The target is a PepSY domain-containing protein from Pseudomonadota.

Target sequence: MTHLKPVTLLLSMIAMAGAATAQASDRCDVPEDQWQPQQALEQQLTDQGWTIKNIKVDSGCYEAYAIDADGKRREVYFDPQSLEPVSEDED

Starting nanobody (VHH), numbered sequentially along the chain: QVQLQESGGGLVQAGGSLRLSCAASGTTSNIYASGWYRQAPGKERELVASIFTTGFTRYADSVKGRFTISRDNAKNTVYLQMNSLKPEDTAVYYCAVRLRRKRSTSGRYDYWGQGTQVTVSS

All structures and binding effects described here were computed, and none was measured.

## Trial 1: F52L

Substituting F52L in the binder's CDR2 caused a large predicted loss relative to the starting design. The phenylalanine had rested against E84 and P85 in a target loop, whereas the leucine variant could not be placed on the target reliably. Aromatic rings stack well against proline, so the flat face of F52 may have supplied a fit that a branched side chain could not. The starting design was kept.

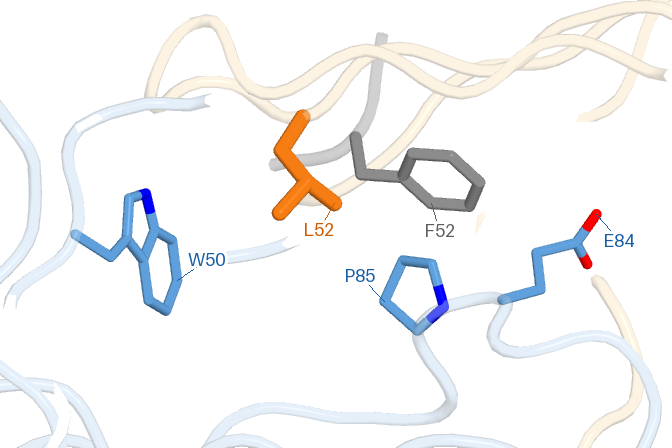
F52L is shown near target W50, E84 and P85, with the old side chain in gray, the new one in orange and the target's residues in blue. Each close-up shows one of several predicted models, with close polar atoms joined by dashes; the text follows the consensus of the predictions, so the two can differ.

## Trial 2: S104P

With S104P in CDR3, predicted affinity fell. The serine had formed a backbone-to-backbone hydrogen bond with target R27, lain against C28 and V86, and hydrogen bonded to D79. No dependable binding arrangement emerged for the variant. Proline has neither a backbone NH nor a hydroxyl, and its ring restricts the backbone, any of which could have disturbed this closely fitted spot. The substitution was dropped.

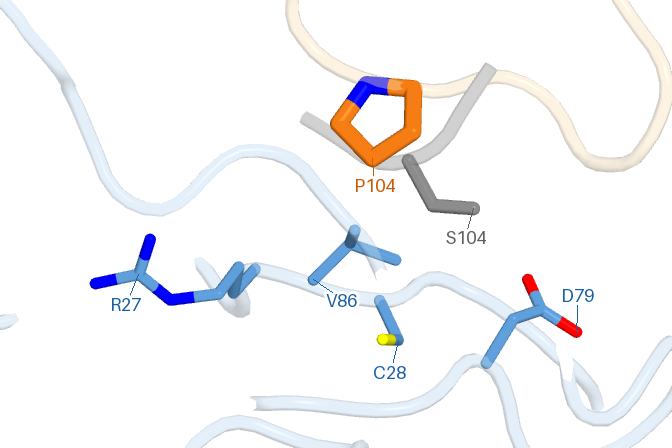
S104P is shown with target R27, C28, D79 and V86.

## Trial 3: T57R

The CDR2 substitution T57R ranked about level with the starting design. Binder position 57 touched the target through a backbone hydrogen bond to Q48, in a helix, and arginine preserved it. A bond made by the main chain can survive a very different side chain, which probably explained the tolerance. Elsewhere, binder R103 lost its salt bridge with target D29 at no evident cost. T57 stayed.

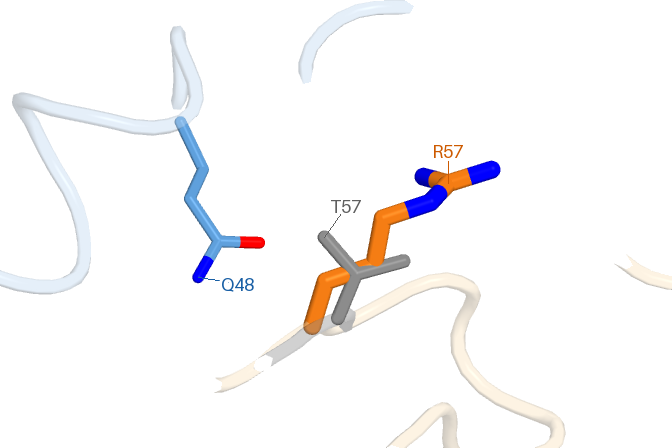
T57R is shown beside target Q48.

## Trial 4: T57E

Putting the opposite charge at the same position, T57E, also left predicted affinity essentially unchanged. The backbone bond to target Q48 persisted, and the salt bridge from binder R103 to target D29 again disappeared. Since threonine, arginine and glutamate performed alike, the target seemed largely indifferent to the charge here. The starting design remained the best design so far.

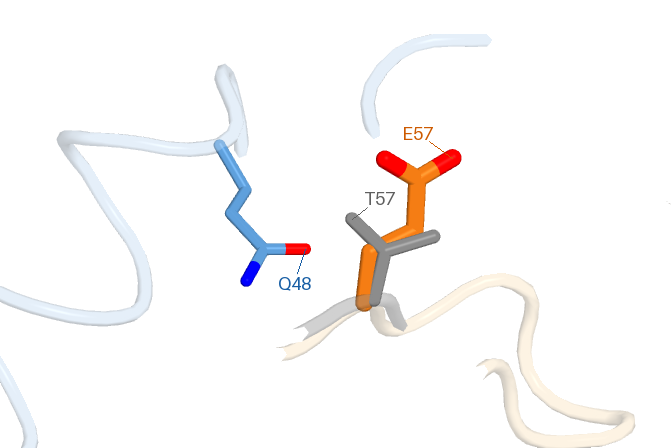
T57E is shown beside target Q48.

## Trial 5: T54V

T54V, in CDR2, produced a predicted gain. The threonine had leaned on V76 in a target strand, while the valine settled against target P85. These two side chains have nearly the same shape, but valine carries a methyl group in place of the hydroxyl. Between nonpolar neighbors, a hydroxyl can lose its water without finding a new partner, so removing it plausibly improved the match. This variant became the best design so far.

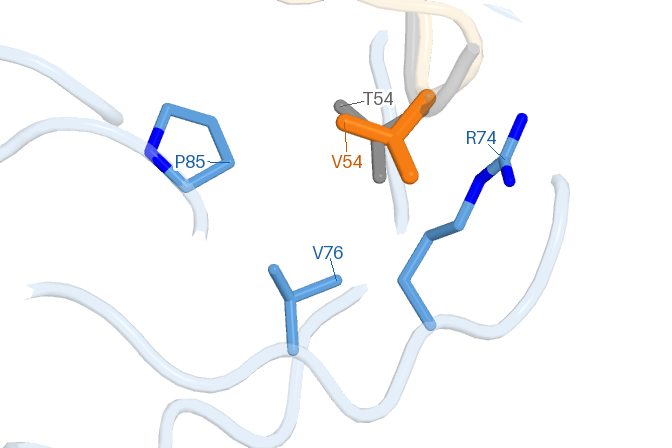
T54V is shown among target R74, V76 and P85.

## Trial 6: S29H

Adding S29H in the binder's CDR1 made no appreciable difference to predicted affinity. Neither serine nor histidine kept up a contact with the target, so the larger side chain apparently had nothing to grip or collide with. The best design so far still carried only T54V.

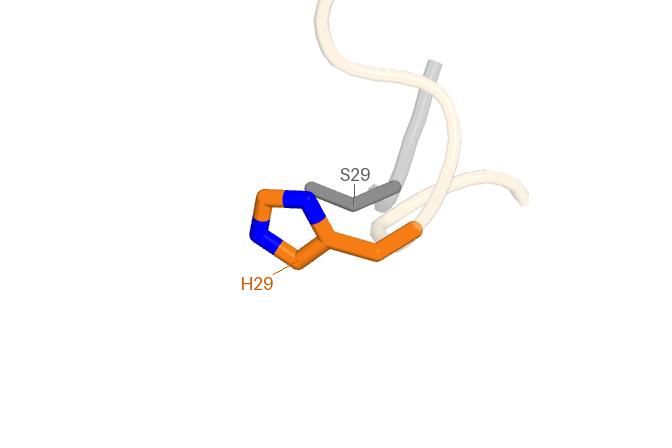
S29H is shown with no target residue near enough to be drawn.

## Trial 7: S104T

The variant with S104T in CDR3 was expected to be a weaker binder than the best design so far. Serine's hydrogen bonds to the target R27 backbone and to D79 vanished, along with its contacts with C28 and V86, and the threonine merely grazed R27. Nearby, binder S106 lost its hydrogen bond to target E84.

Threonine retains the hydroxyl but adds a methyl group close to the backbone. Together with the proline result, this suggested a site with little room for anything bulkier or more restrictive than serine. S104 was retained.

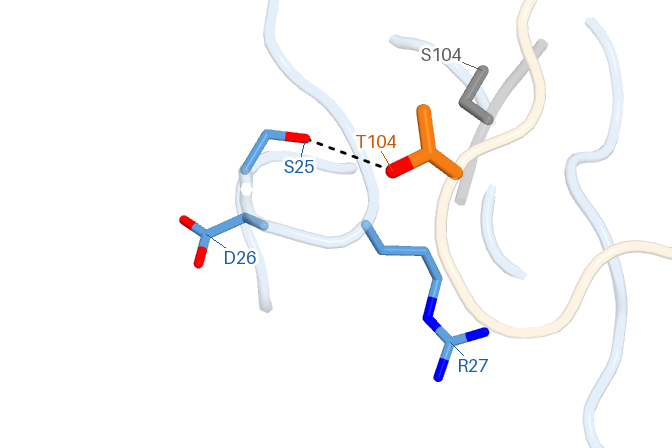
S104T is shown near target S25, D26 and R27, with the old binder laid onto the new pose.

## Trial 8: R101L

Predicted affinity dropped with R101L, also in CDR3. The residue's own contact, a backbone hydrogen bond to S87 in a target strand, survived. The losses lay further along the loop, where binder R103 no longer bonded to the backbone of target D26, nor binder S106 to target E84. Arginine may have helped shape the loop or complemented this acidic target, but the contacts did not establish a cause. The substitution was not carried forward.

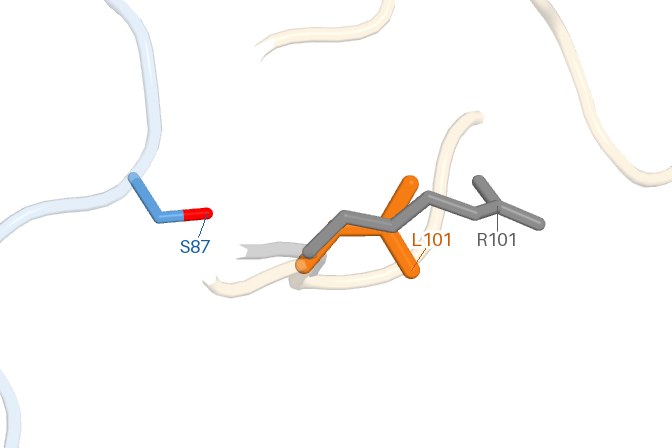
R101L is shown beside target S87.

## Trial 9: V54D

V54D in CDR2 ranked far lower than the best design so far. Valine had sat against target P85, and with aspartate the modelled binding position became uncertain. A carboxylate is costly to strip of water and gains little from a nonpolar surface. The order at this position, valine above threonine and aspartate well below valine, fitted a preference for a hydrophobic side chain. V54 stayed.

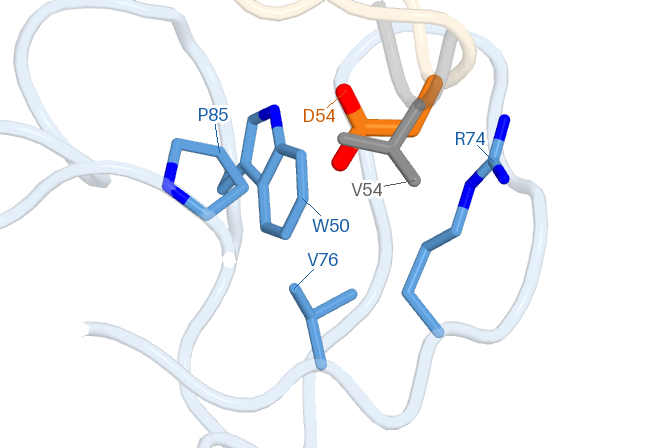
V54D is shown near target W50, R74, V76 and P85, with the variant laid onto the earlier design's pose.

## Trial 10: F56R

Another CDR2 substitution, F56R, sent predicted affinity down sharply. The phenylalanine had nestled between Q44, L45 and Q48 of the target helix, F78 in a strand and P85 in a loop. The arginine variant yielded no trustworthy model of the complex. Much of this pocket is nonpolar, so it probably could not compensate for burying a positive charge. F56 was kept.

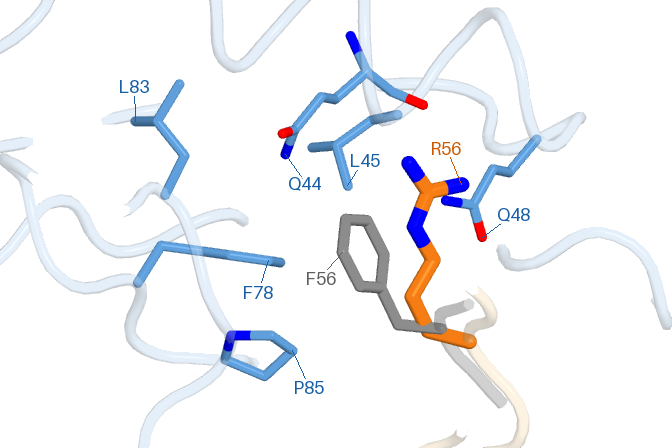
F56R is shown with target Q44, L45, Q48, F78, L83 and P85, with the variant laid onto the earlier design's pose.

## Trial 11: Y32F

With Y32F in CDR1, the design was expected to be a stronger binder. Tyrosine had covered target P85, V86 and S87 and hydrogen bonded to the V86 backbone. Phenylalanine covered the same stretch without that bond, and binder V54 picked up contacts with target V76 and E88. Meanwhile CDR3 loosened: R100 lost its contact with target S87, R101 its backbone bond to S87, and R103 its salt bridge with target D29.

The ring therefore seemed to matter more than the hydroxyl. A hydrogen bond at an interface replaces bonds to water and need not be a net benefit, and removing this one may have let the nonpolar residues seat better. Y32F joined T54V in the best design so far.

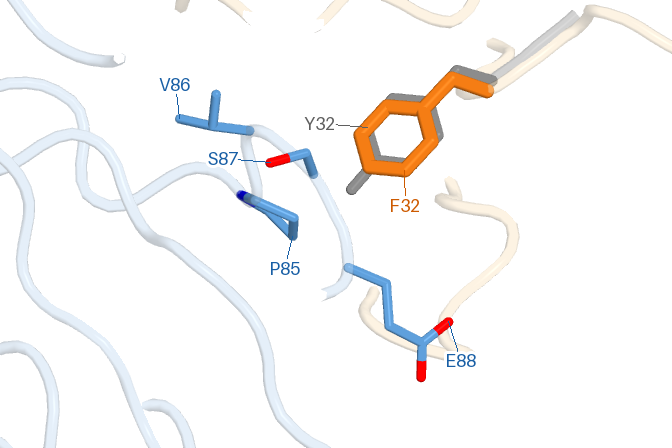
Y32F is shown against target P85, V86, S87 and E88.

## Trial 12: K102R

K102R in CDR3 brought neither a predicted gain nor a loss. The lysine had only brushed target R27, V86 and S87. Arginine placed its positive charge near that of R27, an unfavorable pairing in principle, while binder S104 gained some packing against target D79. These effects may have been minor or may have offset each other. K102 remained.

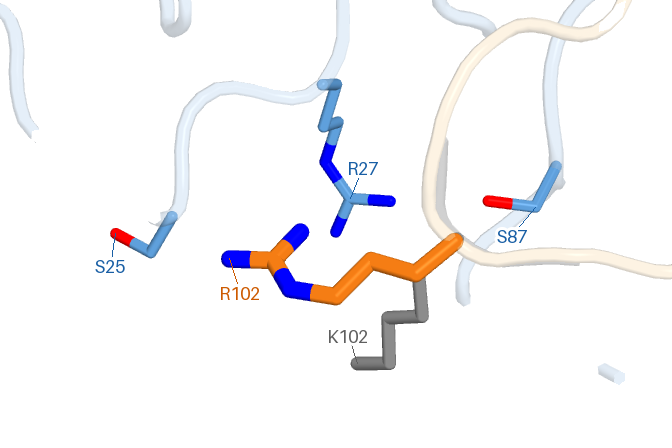
K102R is shown near target S25, R27 and S87.

## Trial 13: F56W

Enlarging the CDR2 ring with F56W left the ranking about where it was. Tryptophan kept phenylalanine's contacts with target Q44, L45, Q48, F78 and P85 and also reached W50. Binder V54 touched W50 as well, while binder R103 lost its bond to the backbone of target D26. The pocket appeared to accept a larger hydrophobic group without rewarding the extra surface. The substitution was not adopted.

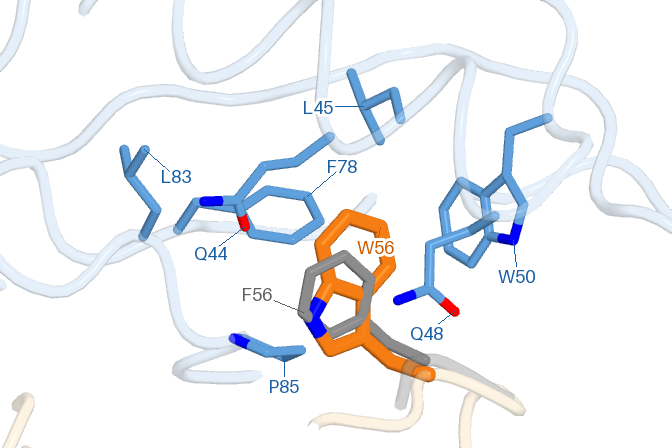
F56W is shown among target Q44, L45, Q48, W50, F78, L83 and P85.

## Trial 14: F56L

Predicted affinity rose with the smaller substitution F56L. Leucine gave up phenylalanine's contacts with target Q44 and P85, held on to L45, Q48 and F78, and added W50. Binder V54 also came against W50, and binder R58 lost its salt bridge with target E84 while gaining a hydrogen bond to the backbone of target L83.

Across the variants at position 56, hydrophobic character seemed necessary, but an aromatic ring did not. Leucine may have fitted the pocket more comfortably and let its CDR2 neighbors settle. Proximity to W50 alone could not explain the gain, since the tryptophan variant had that too. The best design so far now carried Y32F, T54V and F56L.

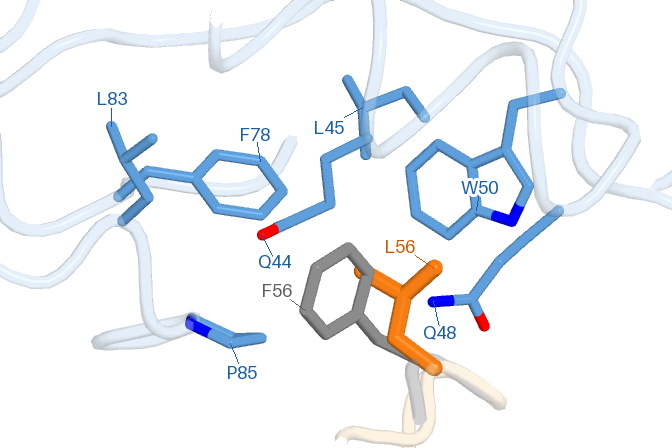
F56L is shown among target Q44, L45, Q48, W50, F78, L83 and P85.

## Trial 15: S106P

The CDR3 variant S106P ranked on a par with the best design so far. Serine had touched target D79 and hydrogen bonded to S82 and E84, whereas proline simply rested against D79 and S82. Binder R100 and R101 regained their contacts with target S87 and binder S104 packed against target D79, but binder V54 lost touch with target E88. The serine's hydrogen bonds thus looked replaceable, perhaps because other contacts compensated. S106 was left in place.

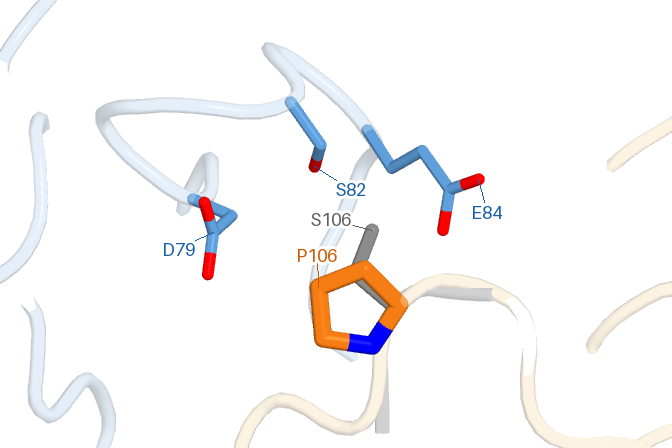
S106P is shown with target D79, S82 and E84.

## Trial 16: K102R

Tried again, now alongside F56L, K102R once more left predicted affinity about the same. Where lysine had skimmed target R27, V86 and S87, arginine hydrogen bonded to the backbone of target S25 and lay against R27. That still put two positive charges close together, which may have cancelled any benefit from the new contacts. The lysine was kept.

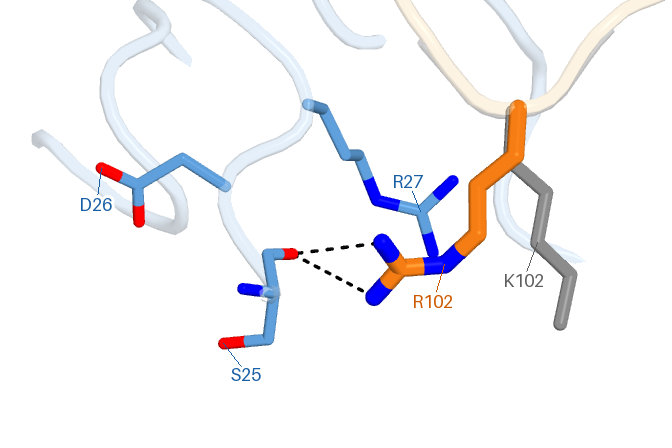
K102R is shown near target S25, D26 and R27.

## The overall best design

The overall best design combined Y32F, T54V and F56L. It ranked far higher than the starting design, and its interface was predicted with confidence.

Final sequence: QVQLQESGGGLVQAGGSLRLSCAASGTTSNIFASGWYRQAPGKERELVASIFTVGLTRYADSVKGRFTISRDNAKNTVYLQMNSLKPEDTAVYYCAVRLRRKRSTSGRYDYWGQGTQVTVSS

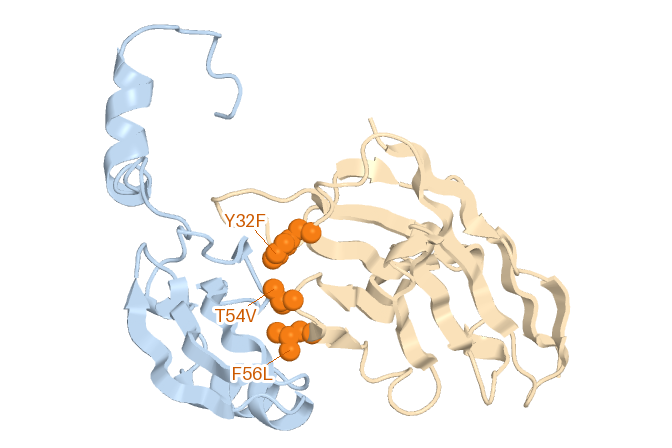
The whole final complex is shown with the target in pale blue, the binder in pale orange and the side chains that differ from the start as orange spheres.

## What this target wants from a binder

The predictions favored a hydrophobic core built from CDR1 and CDR2. That meant phenylalanine at binder position 32 over target P85, V86 and S87, and the aromatic F52 against target E84 and P85. It also meant valine at 54 among target W50, V76, P85 and E88, and leucine at 56 against target L45, Q48, W50 and F78. In CDR3, they favored a small serine at 104, bonded to target R27 and D79, and arginine over leucine at 101, for less clear reasons.

Polar contacts surrounded this core in the final model. Binder R58 bonded to target Q44 and the backbones of S82 and L83, and binder R98 formed a salt bridge with target E84, although neither arginine was varied. Binder positions 29, 57, 102 and 106 tolerated the substitutions tried without a predicted gain.

The predictions argued most strongly against aspartate at 54, arginine at 56 and leucine in place of the ring at 52, and also against proline or threonine at 104. Overall, they favored well-fitted nonpolar side chains in the core over added bulk or charge.